The target is a DUF1799 domain-containing protein from an unclassified Pseudomonas.

Target sequence: MTRADLPEVEHEVLADAWPAFRLFEAMSTQWRVGMGGAIGLDYSAIPPTASMLGMKRKEITEAFHDLRVMEAEALLIMSESK

Starting antibody Fv, numbered sequentially along each chain: VH: QVQLQESGPGLVAPSQSLSITCTVSGFLLGLGLLNWVRQPPGKGLEWLGMIFLRGYKSYNSALKSRLSISKDNSKSQVFLKMNSLHTDDTARYYCARFSVLGDSYWGQGTTLTVSS VL: DIVLTQSPASLSASVGETVTITCRASGNVDNYLAWYQQKQGKSPQLLVYYVSNLADGVPSRFSGSGSGTQYSLKINSLQPEDFGSYYCQHSYKPPFTFGGGTKLEIK

The predicted pose of the binder on its target:
């Protein structure tokens, strides 16, 4: 899923994806970093972070694809800020 | 230290447009969720909308046709625009970052008066 | 949109009393419910998030509870600094609506 696959937000469409957004924001301190900056999220931190948010395993699984889309977009934003 | 600061025109005539700027420091704006909230004098808080990442946006359903939220990540600024102002739009306007994990950062707010 | 209905709209109580403010949601908010205090002329300040977690620096006389569509904020042993307005807000899904507010006046 690319950024183009997430529609311009109407609250109902964004509401369907909101658990993934919540997880992504909660993961804000869990970036793996290399010599050129952030590489990606530390996926080993997903289960404990999601547990603190009260997410069930099915919700995490369903959110994972959207989480990867947000991860990719965030990496682009961080690279543009340099 | 996270800081948010609103700036706006103060006084605007009816039917004109509003532009308010939120300047953010202490976190990377491009990755954070940013909200707009207003409060008419003597009344409650009203959520206006939010922006996340490059352009994930959501708006208050009743105001959606008149609202636009945008940002400039390089300047750490978020913009609220509202068209076709009414006197009922007189309020204090806040930008805020809040999350389910207990983050809560609010600007001090900026007052908009809509009056002839 | 999920509508949050607070009650009471206003409340007067004496120092040392215990008060309870309620917030009822028109749909399930799955415990993504926060409480704010706002003193006149100031920005809102977070008291409680995710139903029952106290924000940093909030006195233990504040407590939150509830589930599903019904939530409460309890203030034990009211102090003079507790007067002001209280708002619930959900973060279950956009729009992140606020309750109508409760104005707490202390005699």
């Amino acid at each position: 899923m690319t950024r183009a696959d997430l529609p311009e937000v109407e609250h109902e469409v964004l509401a369907d994806a909101w658990p993934a957004f919540r997880l992504f924001e909660a993961m804000s301190t869990q970036w793996r970093v290399g010599m050129g900056g952030a590489i990606g999220l530390d996926y080993s931190a997903i289960p404990p972070t999601a547990s603190m948010l009260g997410m069930k395993r099915k919700e995490i699984t369903e959110a994972f694809h959207d989480l990867r889309v947000m991860e990719a977009e965030a990496l682009l934003i961080m690279s543009e800020s340099k | 230290q996270v800081q948010l600061q609103e700036s706006g025109p103060g006084l605007v005539a009816p039917s004109q447009s509003l532009s308010i700027t939120c300047t953010v420091s202490g976190f990377l704006l491009g990755l954070g969720l940013l909200n707009w909230v207003r409060q008419p004098p003597g009344k409650g808080l009203e959520w206006l909308g939010m922006i996340f990442l490059r352009g994930y946006k959501s708006y208050n359903s009743a105001l959606k046709s008149r609202l636009s939220i945008s940002k400039d990540n390089s300047k750490s600024q978020v913009f609220l625009k509202m068209n076709s102002l009414h006197t009922d739009d007189t309020a204090r306007y806040y930008c805020a970052r809040f999350s389910v994990l207990g983050d809560s950062y609010w600007g001090q707010g900026t007052t908009l008066t809509v009056s002839s | 949109d999920i509508v949050l209905t607070q009650s009471p709209a206003s409340l007067s109580a004496s120092v040392g009393e215990t008060v309870t403010i309620t917030c009822r949601a028109s749909g399930n908010v799955d415990n993504y419910l926060a409480w704010y205090q706002q003193k006149q002329g100031k920005s809102p300040q977070l008291l409680v998030y995710y139903v029952s977690n106290l924000a940093d620096g909030v006195p233990s006389r504040f407590s939150g509870s509830g589930s599903g569509t019904q939530y409460s904020l309890k203030i034990n042993s009211l102090q003079p600094e507790d007067f002001g307005s209280y708002y619930c807000q959900h973060s279950y899904k956009p729009p992140f609506t606020f309750g109508g507010g409760t104005k707490l006046e202390i005699k």

All structures and outcomes below are computed, and none reflects a laboratory measurement.

Design 1 combines VH F52A/L53W with VL Y50W. VH F52 contacts target F21 and F24, VH L53 lies against target F24, M70, E73, A74 and I77, and VL Y50 grazes target L53 and G54. Predicted affinity is lower, and the starting design remains the parent. Both VH positions lose target F24, and the tryptophan at VH 53 also gives up A74 and I77. Poorer hydrophobic coverage is a likely cause, although no mutation is isolated.

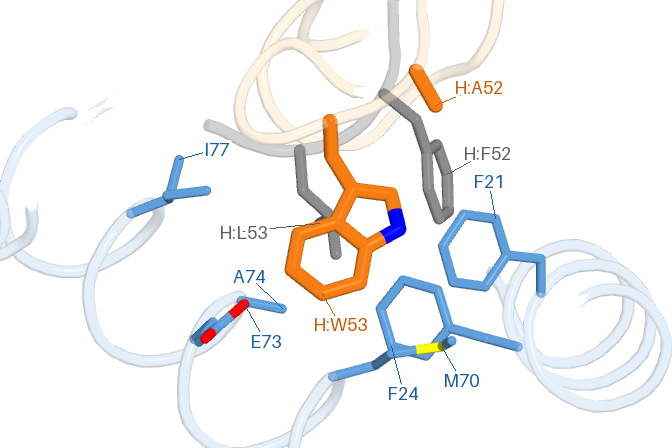
VH L53W/F52A beside target F21, F24, M70, E73, A74 and I77, with old side chains gray, new ones orange and target residues blue. Here and below, any dashes link polar atoms that lie close in one sampled model; the text goes by what most predictions agree on, which may be fewer bonds.

Design 2 carries VH G55R and VL Y32W/P94Y. VH G55 skims target E8, VL Y32 contacts target R22 and hydrogen-bonds to the target L53 backbone, and VL P94 touches target W18. The set is predicted to be tolerated without benefit and is not kept. VH R55 forms a salt bridge with target E73 while VL W32 loses the hydrogen bond, so the effects may cancel.

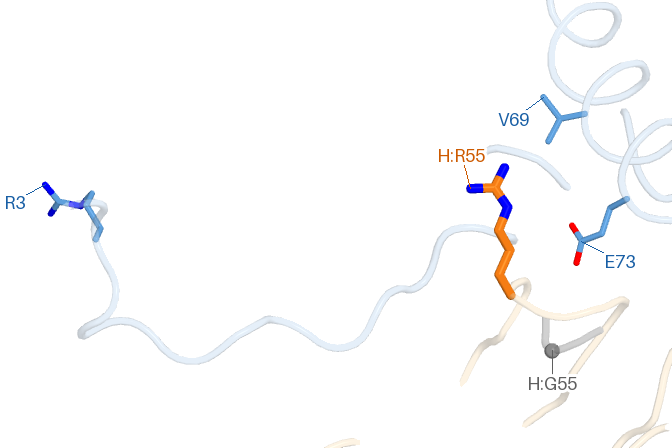
VH G55R with target R3, V69 and E73.

Design 3 makes VH L34I, at a CDR-H1 position with no stable target contact. The result is a predicted gain, and this design becomes the parent. The isoleucine also stays clear of the target, so contacts do not explain the gain; an indirect effect on the loop is possible.

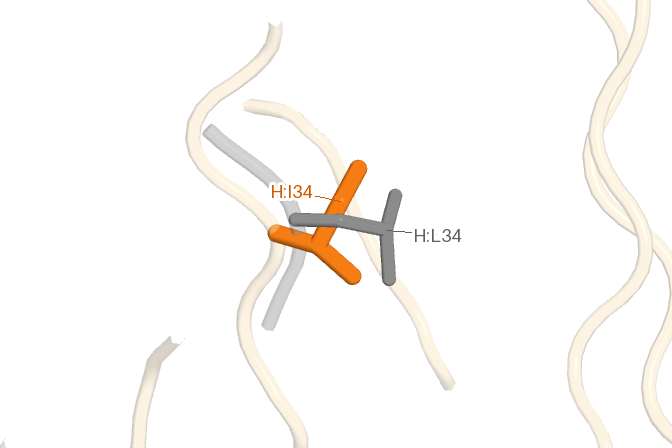
VH L34I, with no target residue near enough to show.

Design 4 tests VH L31I, where leucine rests against target A74 and M78. The mutation is computed to be unfavorable and is dropped. Isoleucine retains A74 but loses M78, suggesting that branching nearer the backbone shortens its reach.

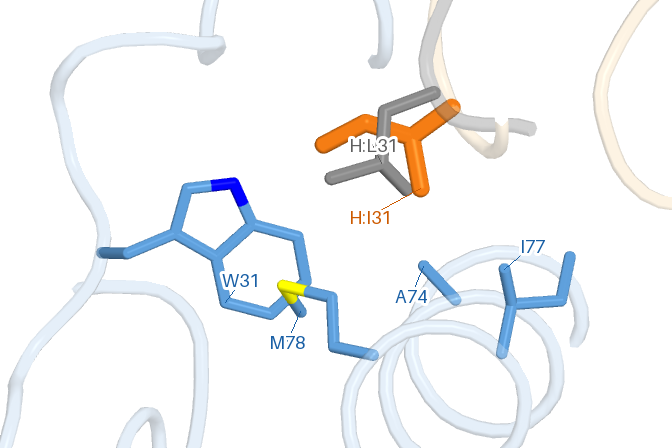
VH L31I with target W31, A74, I77 and M78.

Design 5 introduces VH K57T. The CDR-H2 lysine forms a salt bridge with target E10 and backbone hydrogen bonds with target H11 and V13. Predicted affinity is essentially unchanged, and the parent stands. Threonine preserves only the backbone bonds, so the salt bridge appears dispensable.

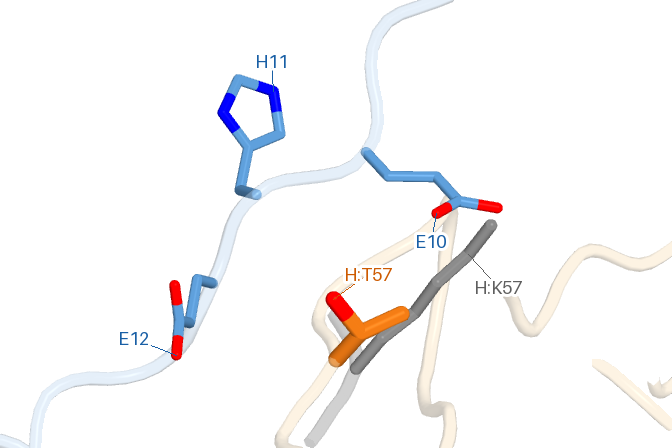
VH K57T with target E10, H11 and E12.

Design 6 joins VH L31N/L53F to VL Y92T. The two leucines cover target F24, M70, A74, I77 and M78 between them, and the VL Y92 backbone hydrogen-bonds to target R22. A large predicted loss rules the set out. The binder cannot be placed reliably, leaving no new contacts to read. A polar amide and a bulky ring may both fit the hydrophobic patch poorly, but the VL mutation could also contribute.

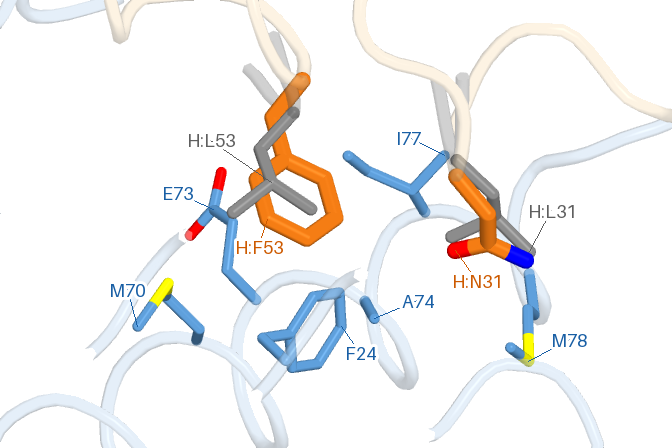
VH L53F/L31N with target F24, M70, E73, A74, I77 and M78.

Design 7 applies VH F52I to the ring that contacts target F21 and F24. The mutation is computed to be neutral and is not retained. Isoleucine keeps F21 and loses F24, implying that a sizable aliphatic side chain suffices here.

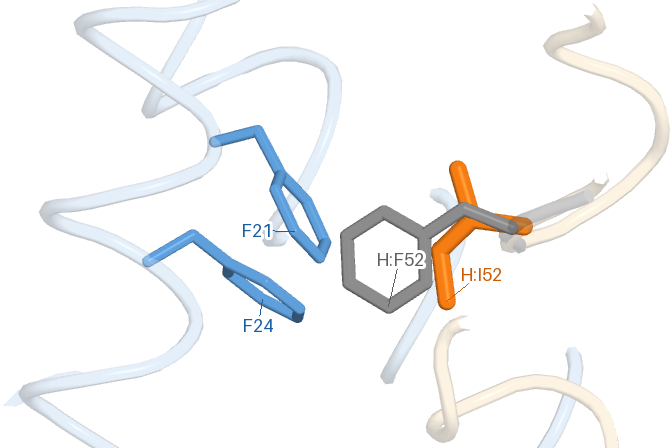
VH F52I with target F21 and F24.

Design 8 comprises VH L33F/G55E/L101I. In the parent, L33 touches target W18, G55 shares a backbone hydrogen bond with target H11, and L101 meets target A26. The combination is predicted to be tolerated, with no gain to carry forward. VH F33 extends to target F21 and E25, and VH I101 keeps A26. VH E55 approaches target E8 and E10, where repulsion may offset the added packing.

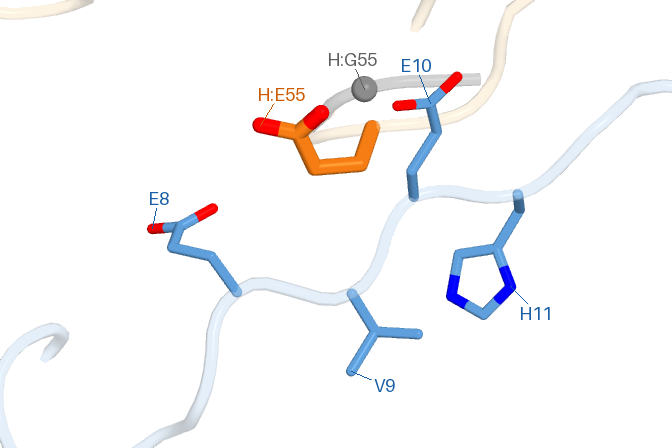
VH G55E with target E8, V9, E10 and H11.

Design 9 contains VH R54S/Y56P/L101R. VH R54 touches target I77 and VH L101 target A26, while VH Y56 contacts target H11, V13, F21 and E73, hydrogen-bonding to the last. Predicted affinity is far lower, and the set is discarded. VH S54 hydrogen-bonds to E73 and VH R101 still meets A26, but proline retains only F21, and the VH G55 backbone bond to H11 disappears. Removing the ring and constraining CDR-H2 could explain the loss, though the mutations are not separated.

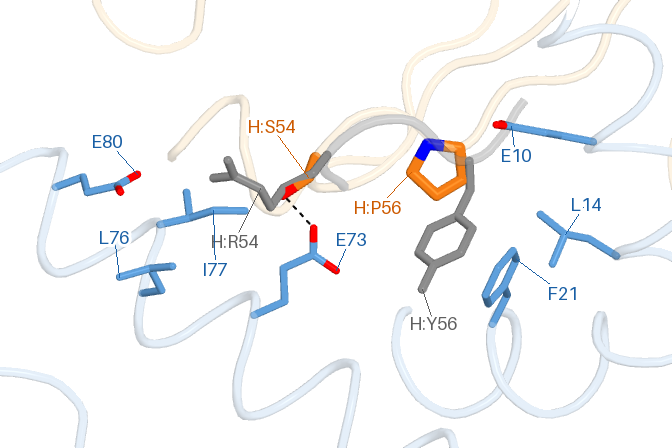
VH Y56P/R54S with target E10, L14, F21, E73, L76, I77 and E80.

Design 10 pairs VH L53I/R54L with VL S91T. VH L53 contacts target F24, M70, A74 and I77, VH R54 touches I77, and VL S91 brushes target W18 and R22. The set is predicted to be advantageous and becomes the parent. VH I53 adds target F21 and E73 to its contacts, and VH L54 settles against target F21, V69, M70 and E73. VL T91 changes little. Together, the two aliphatic side chains probably cover this largely nonpolar helical surface better.

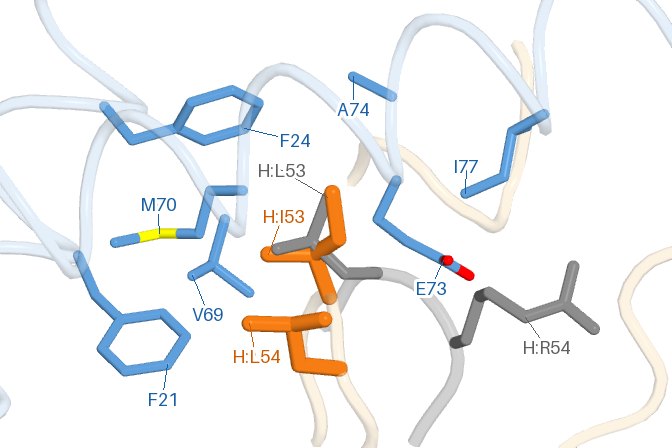
VH L53I/R54L with target F21, F24, V69, M70, E73, A74 and I77.

Design 11 makes VH S58G, removing a side chain that only grazes target E12. There is no appreciable predicted change, so the parent is kept. Glycine skims target H11 instead, consistent with a peripheral position.

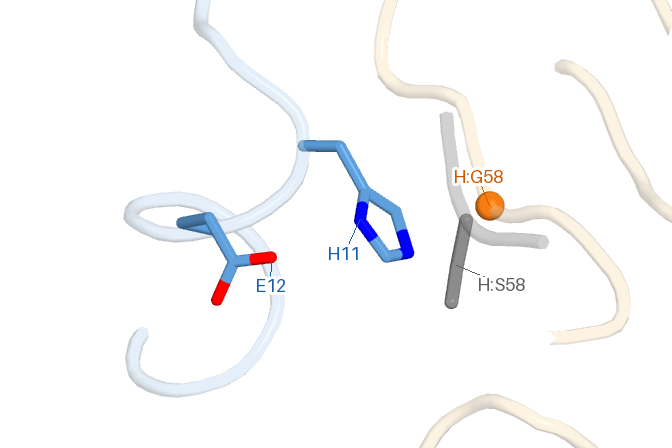
VH S58G with target H11 and E12.

Design 12 tests VH L33A, where leucine now makes only faint contact with target W18 and E25. Predicted affinity holds level, and the mutation is left behind. Alanine loses W18, but VH M50 regains it and may compensate.

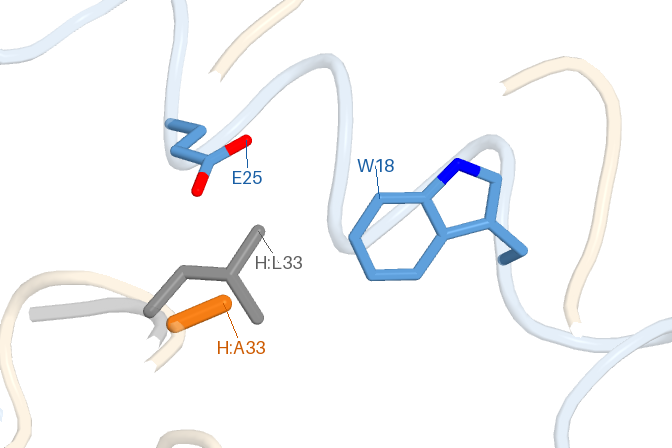
VH L33A with target W18 and E25.

Design 13 carries VH G55K/S99I/V100I. G55 lies at the edge of target H11, while in CDR-H3, S99 contacts target E25 and V100 target R22. The set is computed to be neutral and is not adopted. VH I100 spreads across target W18, F21, R22 and E25, but VH K55 and I99 make only marginal contact. Meanwhile VH L31 loses target M78 and VH F52 loses target F24 and E25, possibly cancelling any benefit.

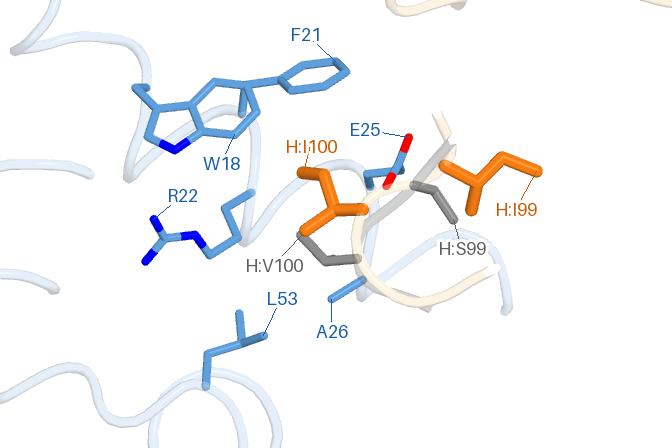
VH V100I/S99I with target W18, F21, R22, E25, A26 and L53.

Design 14 combines VH L28I/F98Y/D103L. L28 contacts target M78 and S81, F98 brushes target E25, and D103 has no lasting target contact. The combination is computed to be favorable and replaces the parent. VH Y98 lies against target W18 and E25, and VH L33 and M50 also engage W18. VH I28 loosens its contacts, and VH L103 stays off the target. Fuller enclosure of W18 is a plausible cause, but no single mutation can be credited.

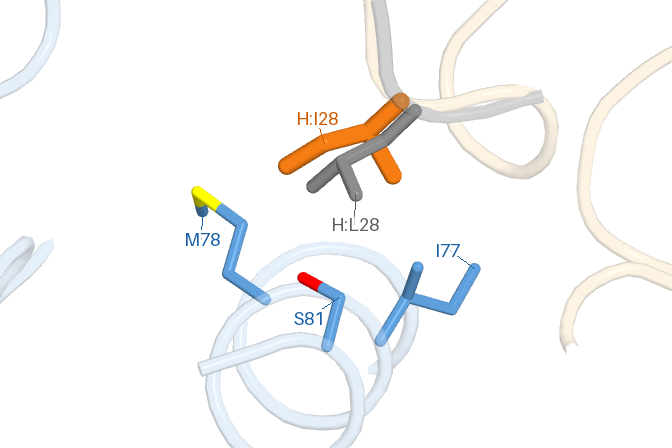
VH L28I with target I77, M78 and S81.

Design 15 introduces VL Y50F, whose tyrosine skims target M52, L53 and G54. The mutation is predicted to be tolerated but no better, and is not kept. Phenylalanine still grazes the first two, so the hydroxyl appears to matter little.

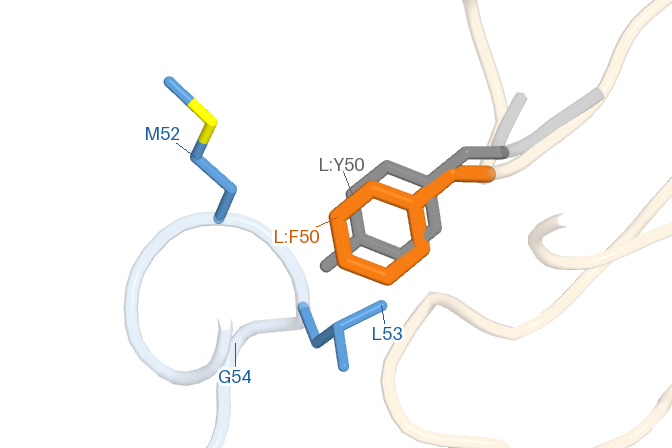
VL Y50F with target M52, L53 and G54.

Design 14 is the best overall, carrying VH L28I/L34I/L53I/R54L/F98Y/D103L and VL S91T. It has a confidently modelled interface and a large predicted gain over the starting design.

Final sequence: VH: QVQLQESGPGLVAPSQSLSITCTVSGFILGLGLINWVRQPPGKGLEWLGMIFILGYKSYNSALKSRLSISKDNSKSQVFLKMNSLHTDDTARYYCARYSVLGLSYWGQGTTLTVSS VL: DIVLTQSPASLSASVGETVTITCRASGNVDNYLAWYQQKQGKSPQLLVYYVSNLADGVPSRFSGSGSGTQYSLKINSLQPEDFGSYYCQHTYKPPFTFGGGTKLEIK

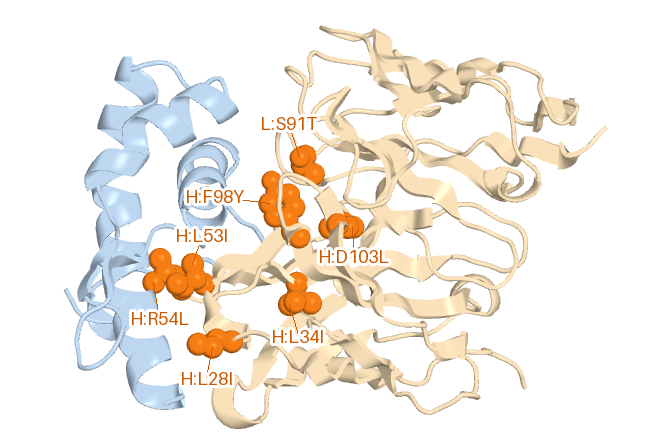
The final complex, with the target pale blue, the binder pale orange and side chains that differ from the start as orange spheres.

The predictions favor hydrophobic coverage of the target's helical face. Around target F21, F24, V69, M70, A74 and I77, they favor isoleucine at VH 53 and leucine at VH 54, flanked by phenylalanine or isoleucine at VH 52 and tyrosine at VH 56. Leucine at VH 31 reaches target M78. Target W18 is surrounded by VH L33, M50 and Y98 and VL P94 and F96, while target R22 hydrogen-bonds to VL Y32 and the backbones of VL T91 and Y92. Isoleucine is preferred at VH 34 despite lacking target contact. VH 33, 55, 57 and 58 appear permissive, and charge changes at VH 55 and 57 bring no predicted benefit.

The clearest mutation to avoid is VH L31I. Aromatic rings at VH 53, asparagine at VH 31, alanine at VH 52, serine at VH 54 and proline at VH 56 are also suspect, although their predicted losses arise only in combination with other mutations.